Mutating a minibinder against a fatty acid-binding protein

The target is fatty acid-binding protein 1-like, from Watersipora subatra.

Target sequence: MSVAQSFVGTWKIDNDASENLGNYLEAIGLAGDMIEGAVQAETYVEWSVNGDKITQTMKAKGNSHETTFTLGNEFSETLAGGRVYQTTFTEEGGKLVRTQKGSPYNCTSTTELVGGQLVETRTCESSPPVSCVRKMIRV

Starting binder sequence: QNNKIPDYKKIYEELKEIAKKNKGNPEKTLEEAKKLLESKDEDVVGVEAKRELIKVNGKLVEGTVYYIIIKLEDIGLVPIKIEQN

Predicted structure:
């Protein structure tokens, strides 16, 4: 079973168990009131696999956004402010690794199953670098 | 390509001014908020206005709460919340 196949299903982000998300968001310029809303939001992530295509679906308040990719295949990803990143997903040591190359900073995240929960560790190469951890519960 | 992270603090203040300017007209507030965010190349996924209890000076009062759902980075869908009593 591939790493991504083990993620298949729907996961609720556990805001209380997540670490440093507020500081991470502040470092990327999000205002205090927006940070409070973001760290308290009820959000979900759904994973699905169809052949070699992996789909991550982000969900909140009846809205969704899908990203479909193949491991090792670089694709363009539009981020906040119209920034365009070149993004690649790979598997390393039981983890799904997302590498984002762009400006003003590169970012890397890893996602893995730990004790039946998804744990995402995210780091951006800002000055100084900033990291956060998000934990997710299968629902 | 844009290589700068948006000034979210300034954007948030502008959203508050839109709500103040259009007090009593939630539909116009949402329309202008969406246009502002899209003019900054933000991906607005949904908008909503609801009458809810909000905390003002330690008391709960009924007000209008605006939720503007954006795709924030690769973090996820995040509601921007603007409260108005």
């Amino acid at each position: 079973m591939s790493v991504a196949q083990s993620f298949v299903g729907t996961w609720k982000i556990d805001n209380d168990a997540s670490e440093n998300l507020g500081n991470y968001l502040e470092a990327i310029g999000l205002a205090g009131d927006m940070i409070e809303g973001a760290v308290q939001a009820e959000t979900y992530v759904e994973w699905s696999v169809n052949g070699d295509k992996i789909t991550q679906t982000m969900k909140a308040k009846g809205n969704s956004h899908e990203t479909t990719f193949t491991l090792g295949n670089e694709f363009s990803e539009t981020l906040a402010g119209g920034r365009v990143y070149q993004t690649t997903f790979t598997e390393e040591g039981g983890k799904l690794v997302r590498t984002q190359k762009g400006s003003p900073y590169n970012c890397t995240s890893t996602t893995e199953l730990v004790g039946g929960q998804l744990v995402e560790t995210r780091t951006c190469e800002s000055s100084p670098p900033v990291s956060c951890v998000r934990k997710m519960i299968r629902v | 390509q844009n290589n700068k992270i948006p000034d979210y603090k300034k954007i948030y203040e502008e959203l508050k001014e839109i709500a103040k300017k259009n007090k009593g007209n939630p539909e116009k507030t949402l329309e202008e908020a969406k246009k502002l965010l899209e003019s900054k190349d933000e991906d607005v996924v949904g908008v909503e206005a609801k009458r809810e209890l909000i905390k003002v000076n330690g008391k709960l009062v009924e007000g209008t709460v605006y939720y503007i759902i954006i795709k924030l980075e690769d973090i996820g869908l995040v509601p921007i919340k603007i409260e108005q009593n």

All structures and binding effects described here are computed predictions, not measurements.

Q: The binder's loop residue Asp43 only grazes the target's His65. Is D43L likely to strengthen binding?

A: Yes, likely. Leu43 rests against His65, and the binder's Asn3 and Lys40 gain backbone hydrogen bonds to the target's Gly81. A nonpolar side chain may suit the histidine ring better than a carboxylate does. This variant becomes the parent, the best design so far, on which the next round builds and against which it is judged.

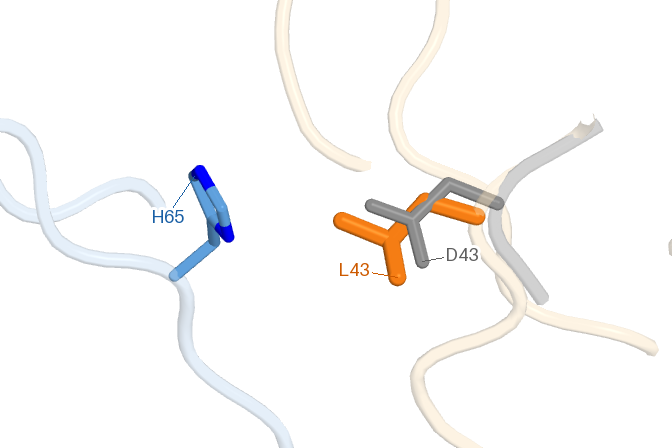
D43L beside the target's His65, with the old side chain gray, the new one orange and the target blue. These views use one predicted model apiece and draw its polar contacts as dashes; the description keeps to bonds found in a majority of the models.

Q: The binder's loop residue Ile5 contacts the target's Ile28, Arg83 and Pro104. Its Tyr8, in helix 1, meets target Leu30 and Met34, and its Gly76, in strand 3, skims target Met58. Does the I5G, Y8V, G76W variant retain, exceed or fall short of the parent's binding?

A: It is predicted to fall far short. The binder cannot be placed reliably, so there are no new contacts to interpret. Tryptophan may crowd the site while the smaller residues give up packing, but these effects cannot be separated.

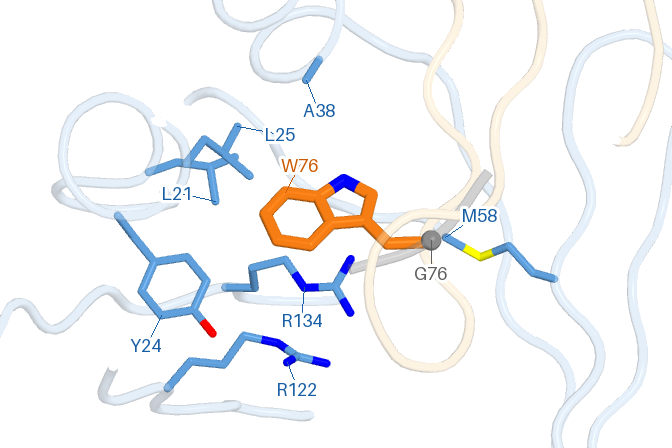
G76W among target residues including Tyr24, Met58 and Arg134.

Q: The binder's loop residue Asn3 bonds to the backbone of target Gly81, its Tyr8 touches target Leu30 and Met34, and its Leu77, in strand 3, lies on target Met58, Lys59, Asn63 and Ser64. Do N3Y, Y8I and L77W make it bind better?

A: No, it is predicted to bind worse. Tyr3 bonds to the target's Gly82 backbone, Ile8 keeps both partners, and Trp77 reaches target Ala41 and Ala60 but leaves Lys59. The whole binder shifts, perhaps to accommodate tryptophan, though no single mutation can be blamed.

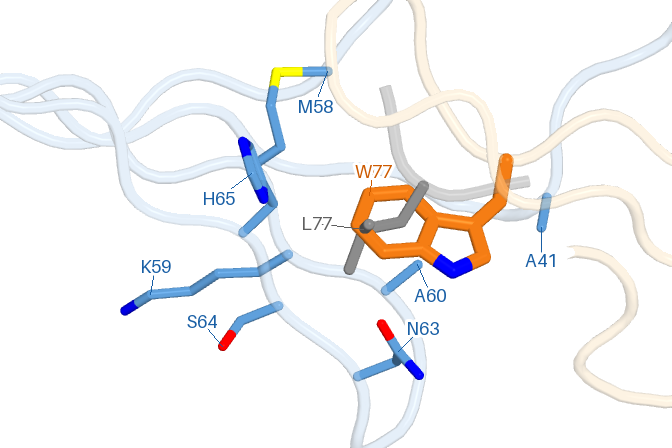
L77W with target residues including Ala41, Met58 and Ala60.

Q: The binder's loop residue Glu42 sits against the target's Ala80. Is the E42I variant a stronger binder?

A: Yes, it is modelled as stronger and becomes the parent. Ile42 hardly reaches Ala80, so its own contacts do not explain the gain. The loop may settle differently: the binder's Asp41 trades a hydrogen bond to target Gly82 for one to Gly81. Farther away, its Leu77 gains contact with target His65.

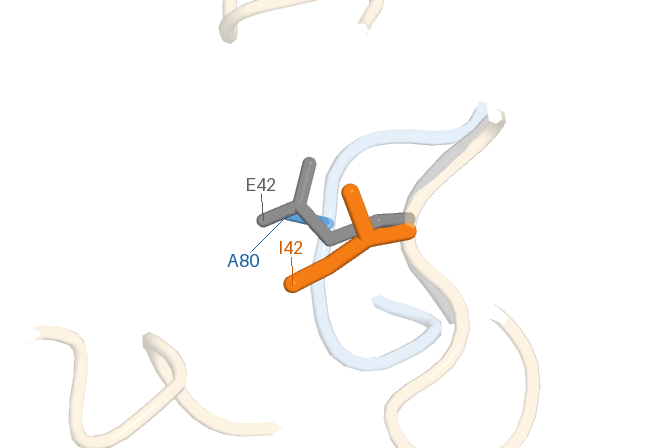
E42I beside the target's Ala80.

Q: The binder's Lys40, in helix 2, shares a backbone hydrogen bond with the target's Gly81. Does K40S disrupt association?

A: No, predicted association is about the same, and the parent keeps lysine. Ser40 makes the same bond, probably because it requires only main-chain atoms.

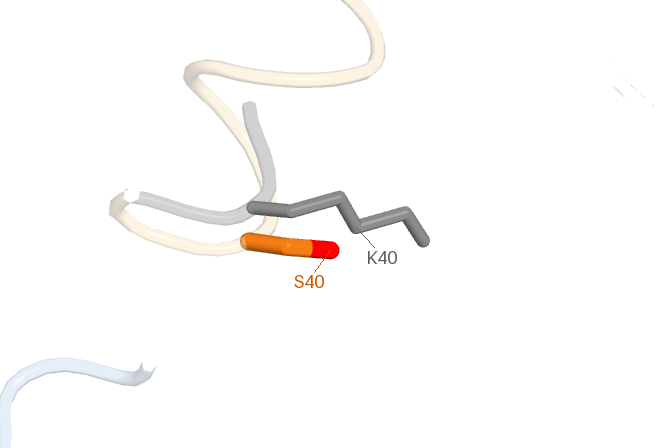
K40S, with no target residue close enough to be drawn.

Q: The binder's Lys50, in strand 1, lies near another positive charge, the target's Lys61. What is K50M likely to do to binding?

A: Likely very little, and it is not kept. Met50 removes the like-charge pairing but finds no lasting contact with the target. The repulsion may have been weak to begin with.

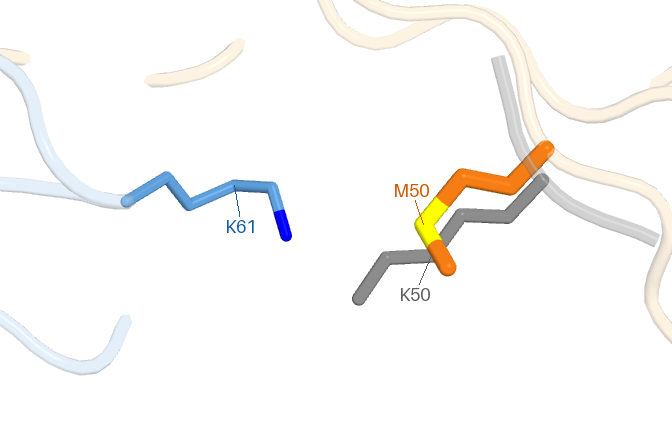
K50M with the target's Lys61.

Q: The binder's loop residue Glu73 touches the target's Ile28 and forms a salt bridge with its Arg83. Is E73Y likely to strengthen binding?

A: No, it is predicted to weaken it. Tyr73 rests on target Leu79 and gives up both earlier contacts. A neutral ring cannot replace the charge pairing, which plausibly accounts for the loss.

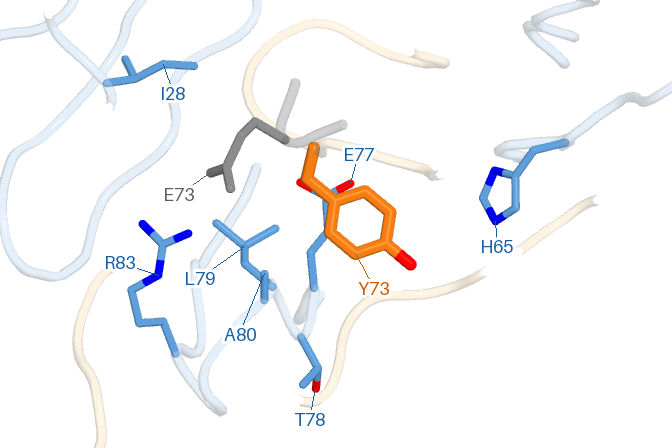
E73Y with target residues including Ile28, Leu79 and Arg83.

Q: The binder's Tyr12, in helix 1, contacts target Ala31, Asp33 and Met34. Its loop residue Asp41 meets target Gly81 and Gly82, and its Leu77 covers target Met58, Lys59 and Asn63 through His65. Does the Y12K, D41K, L77P variant retain, exceed or fall short of the parent's binding?

A: It falls short in the prediction. Lys12 forms a salt bridge with Asp33 but loses the ring's packing, Lys41 keeps the same partners, and Pro77 touches only target Met58, Lys59 and Ala60. Lost packing may outweigh the new charge pair, though this round isolates no mutation.

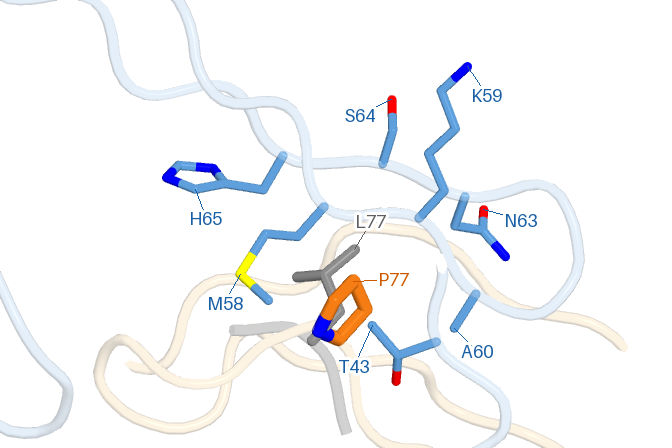
L77P with target residues including Met58, Lys59 and Ala60.

Q: The binder's loop residues Asn2 and Asn3 both meet target Gly81, while its Tyr8 lies on target Gly29, Leu30 and Met34. Do N2L, N3E and Y8T improve binding?

A: No, computed binding is worse. Leu2 only brushes Gly81, and Glu3 loses the backbone bond to it. Thr8 keeps Met34 and hydrogen-bonds to the target's Ala31 backbone, but leaves Gly29 and Leu30. Reduced nonpolar coverage and a looser loop could both contribute.

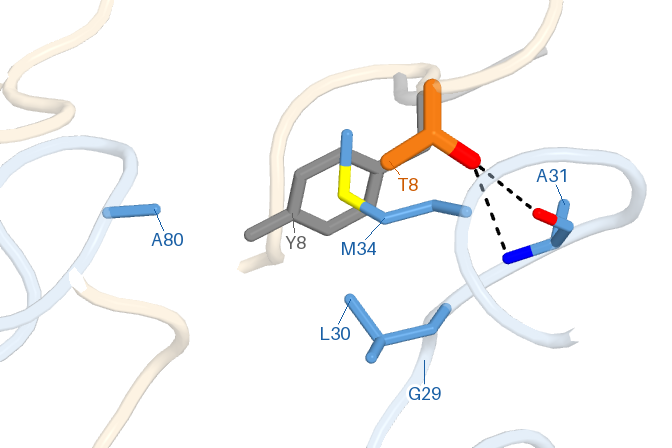
Y8T with target residues including Leu30, Ala31 and Met34.

Q: The binder's Leu77 spans the target strand residues Met58, Lys59 and Asn63 through His65. Is the L77K variant a stronger binder?

A: No, it is predicted to be far weaker. Lys77 hydrogen-bonds to the backbone of Asn63 and Ser64 but keeps its packing only with Ser64. Those bonds probably cannot repay the cost of putting a charge where leucine made broad nonpolar contact.

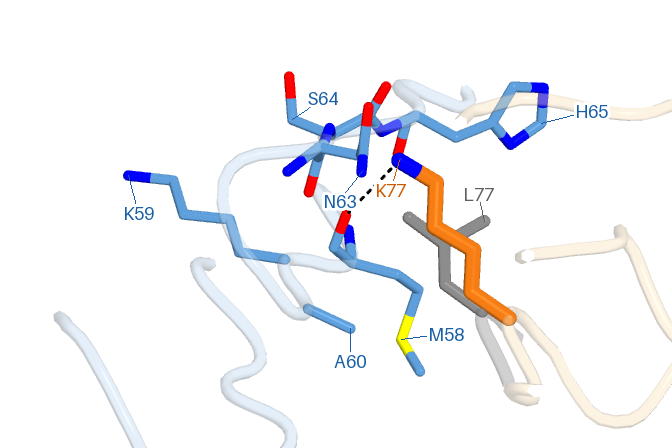
L77K with target residues including Met58, Asn63 and Ser64.

Q: The binder's Tyr67, in strand 2, leans on the target's Lys61. Does Y67Q disrupt association?

A: No, modelled association is essentially unaffected, and the parent stays. Gln67 also lies against Lys61, suggesting that this contact needs no aromatic ring.

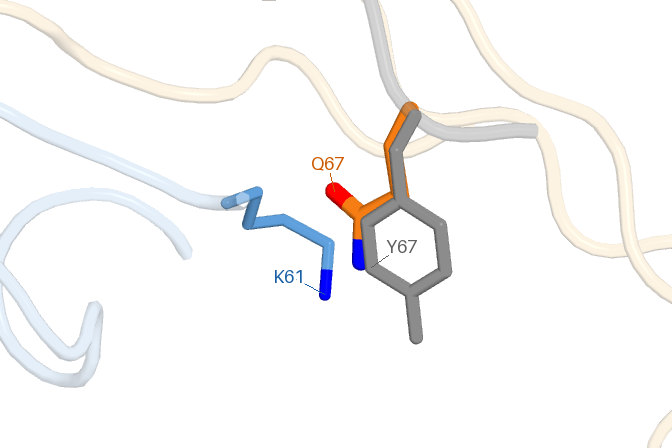
Y67Q beside the target's Lys61.

Q: The binder's Asn2 touches target Gly81, its Glu48 in strand 1 grazes target Lys61, and its Glu73 contacts target Ile28 and pairs with Arg83. What are N2S, E48K and E73Q likely to do to binding?

A: Likely diminish it. Ser2 and Lys48 make only marginal contact, and Gln73 moves to target Leu79 without the salt bridge. The resemblance to E73Y points to the lost charge, although the other two mutations may share responsibility.

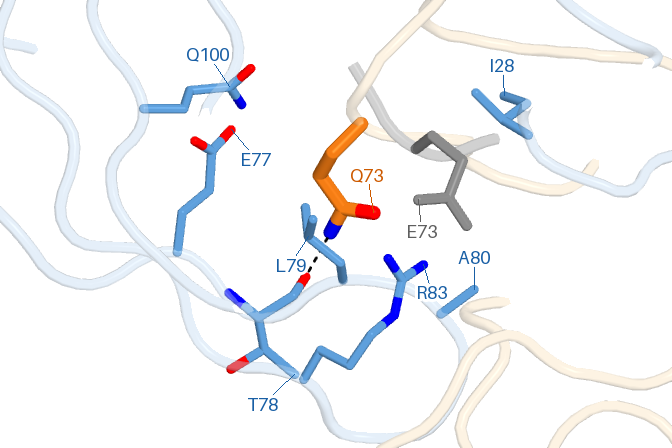
E73Q with target residues including Ile28, Leu79 and Arg83.

Q: The binder's loop residue Pro6 rests on target Ala80 and Gly81. Does the P6I variant retain, exceed or fall short of the parent's binding?

A: It is expected to fall short. Ile6 keeps both partners, but the binder's Ile5 loses target Arg83 and its Asp41 loses the backbone bond to target Gly81. Proline's rigidity may help hold this region in place.

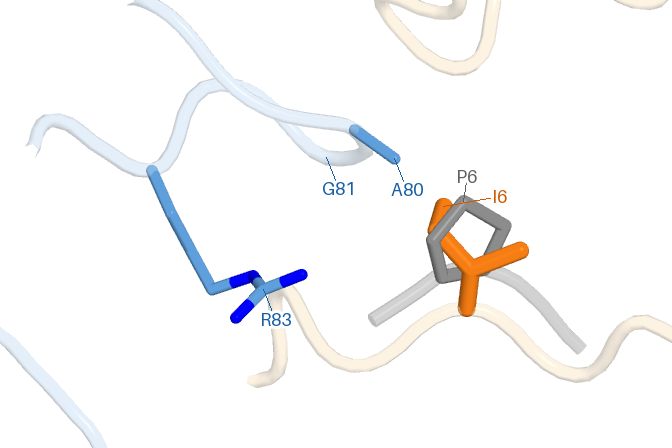
P6I with the target's Ala80, Gly81 and Arg83.

Q: The parent's Leu77 still lies across target Met58, Lys59 and Asn63 through His65. Does L77P alone make it bind better?

A: No, predicted binding drops. Pro77 keeps Met58 and Lys59 and adds target Ala60, but loses Asn63 through His65. Proline probably lacks leucine's reach and fits a strand poorly. This mutation could therefore explain at least part of the loss seen alongside Y12K and D41K.

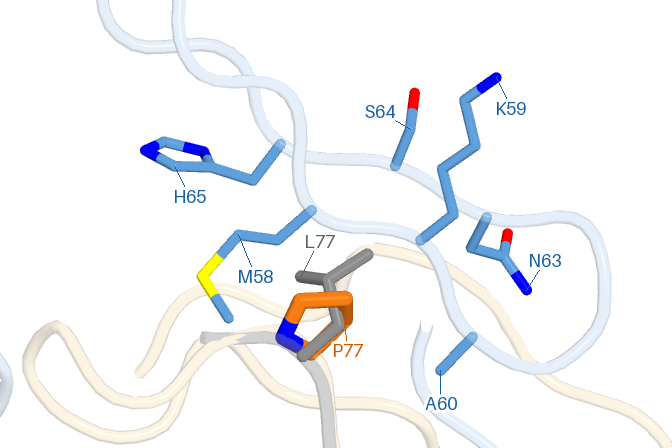
L77P with target residues including Met58, Asn63 and His65.

Q: In the current parent, the binder's Leu43 makes only light contact with target His65. Is the L43M variant a stronger binder?

A: No, it is predicted to bind about as well, so leucine stays. Met43 settles against His65, and either nonpolar side chain seems adequate here.

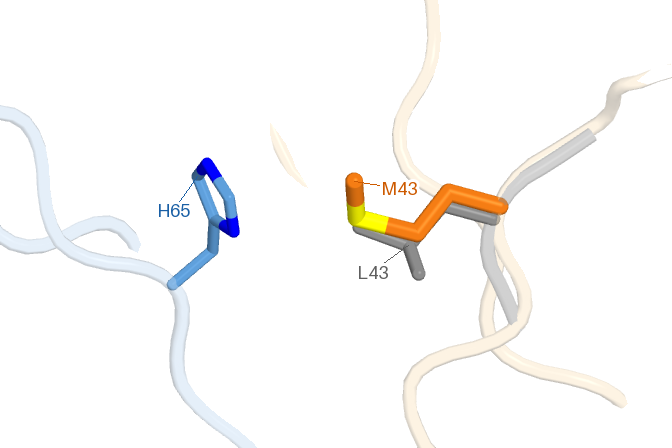
L43M beside the target's His65.

Q: The binder's Asn3 bonds to target Gly81, and its Tyr12 covers target Ala31, Asp33 and Met34. Its Ile75, in strand 3, touches target Tyr24 and hydrogen-bonds through its backbone to target Arg134. Is the N3L, Y12E, I75Y variant a stronger binder?

A: Yes, it is computed to be stronger, and all three mutations enter the parent. Leu3 rests on target Gly82. Glu12 hydrogen-bonds to the backbone of Asp33 and Met34 despite the nearby like charge, while the binder's Lys16 gains a salt bridge with Asp33. Tyr75 keeps the backbone bond and lies against target Tyr24, Leu25, Ile28 and Arg134. The ring may fill this space better, but this round alone cannot assign credit.

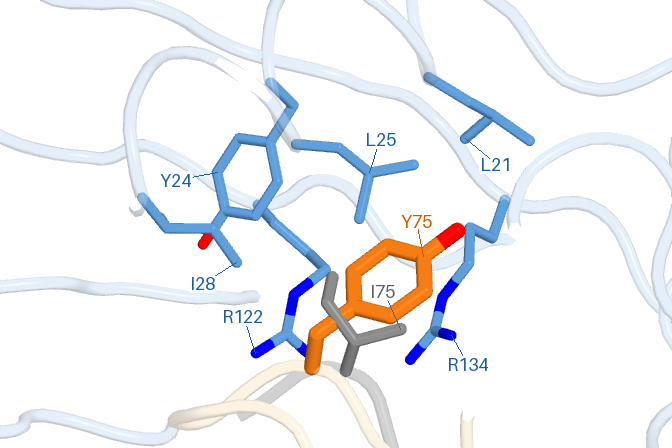
I75Y with target residues including Tyr24, Leu25, Ile28 and Arg134.

Q: The binder's Tyr75 now contacts target Tyr24, Leu25, Ile28 and Arg134. Does Y75I, with Leu3 and Glu12 left in place, disrupt association?

A: Yes, predicted association weakens, so tyrosine stays. Ile75 keeps Tyr24, Leu25 and the backbone bond and touches target Arg122, but loses the packing against Ile28 and Arg134. This isolates a contribution from tyrosine, probably through its larger surface. The separate effects of N3L and Y12E remain unknown.

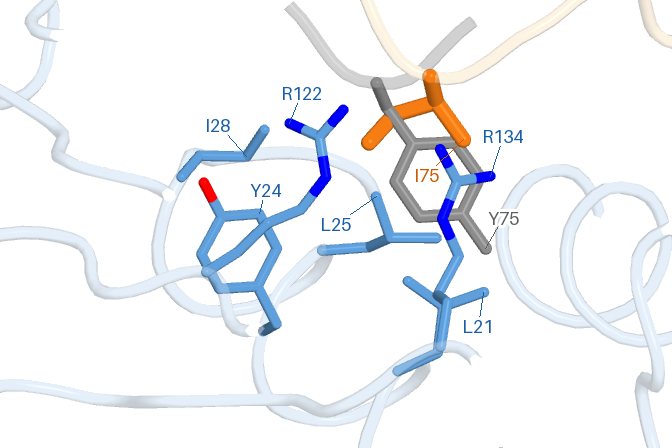
Y75I with target residues including Tyr24, Leu25, Arg122 and Arg134.

The best design overall carries N3L, Y12E, E42I, D43L and I75Y. It is predicted to bind far better than the start, and its interface is modelled with confidence.

Final binder sequence: QNLKIPDYKKIEEELKEIAKKNKGNPEKTLEEAKKLLESKDILVVGVEAKRELIKVNGKLVEGTVYYIIIKLEDYGLVPIKIEQN

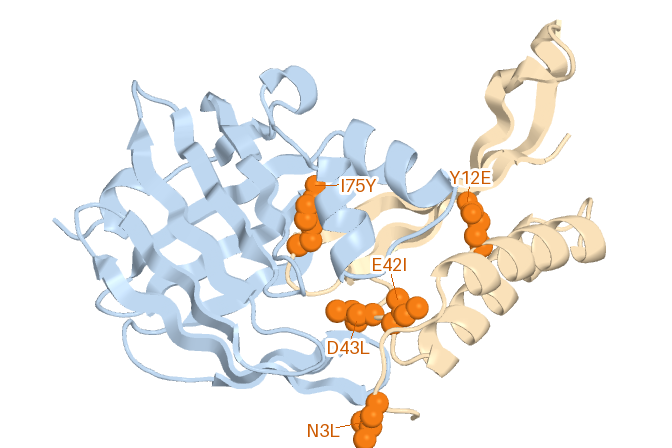
The final complex, with the target pale blue, the binder pale orange and side chains that differ from the start as orange spheres.

The predictions favor a binder anchored by strand 3 and the loop before it. They prefer tyrosine to isoleucine at position 75, against the target's Tyr24, Leu25 and Ile28. At 77 they favor leucine, lying across the target's strands near Met58, and at 73 a glutamate that pairs with target Arg83. The binder's Asp74 also pairs with target Arg122, although no round tests it.

Around this core, the predictions favor proline at binder position 6, isoleucine over glutamate at 42, and leucine or methionine at 43. Tyrosine at 8, over target Leu30 and Met34, looks worth keeping, though it is only ever replaced alongside other mutations. Positions 40, 50 and 67 tolerate the substitutions tried. The changes to avoid are lysine or proline at 77, loss of the acid at 73 and, less certainly, tryptophan at 76 or 77.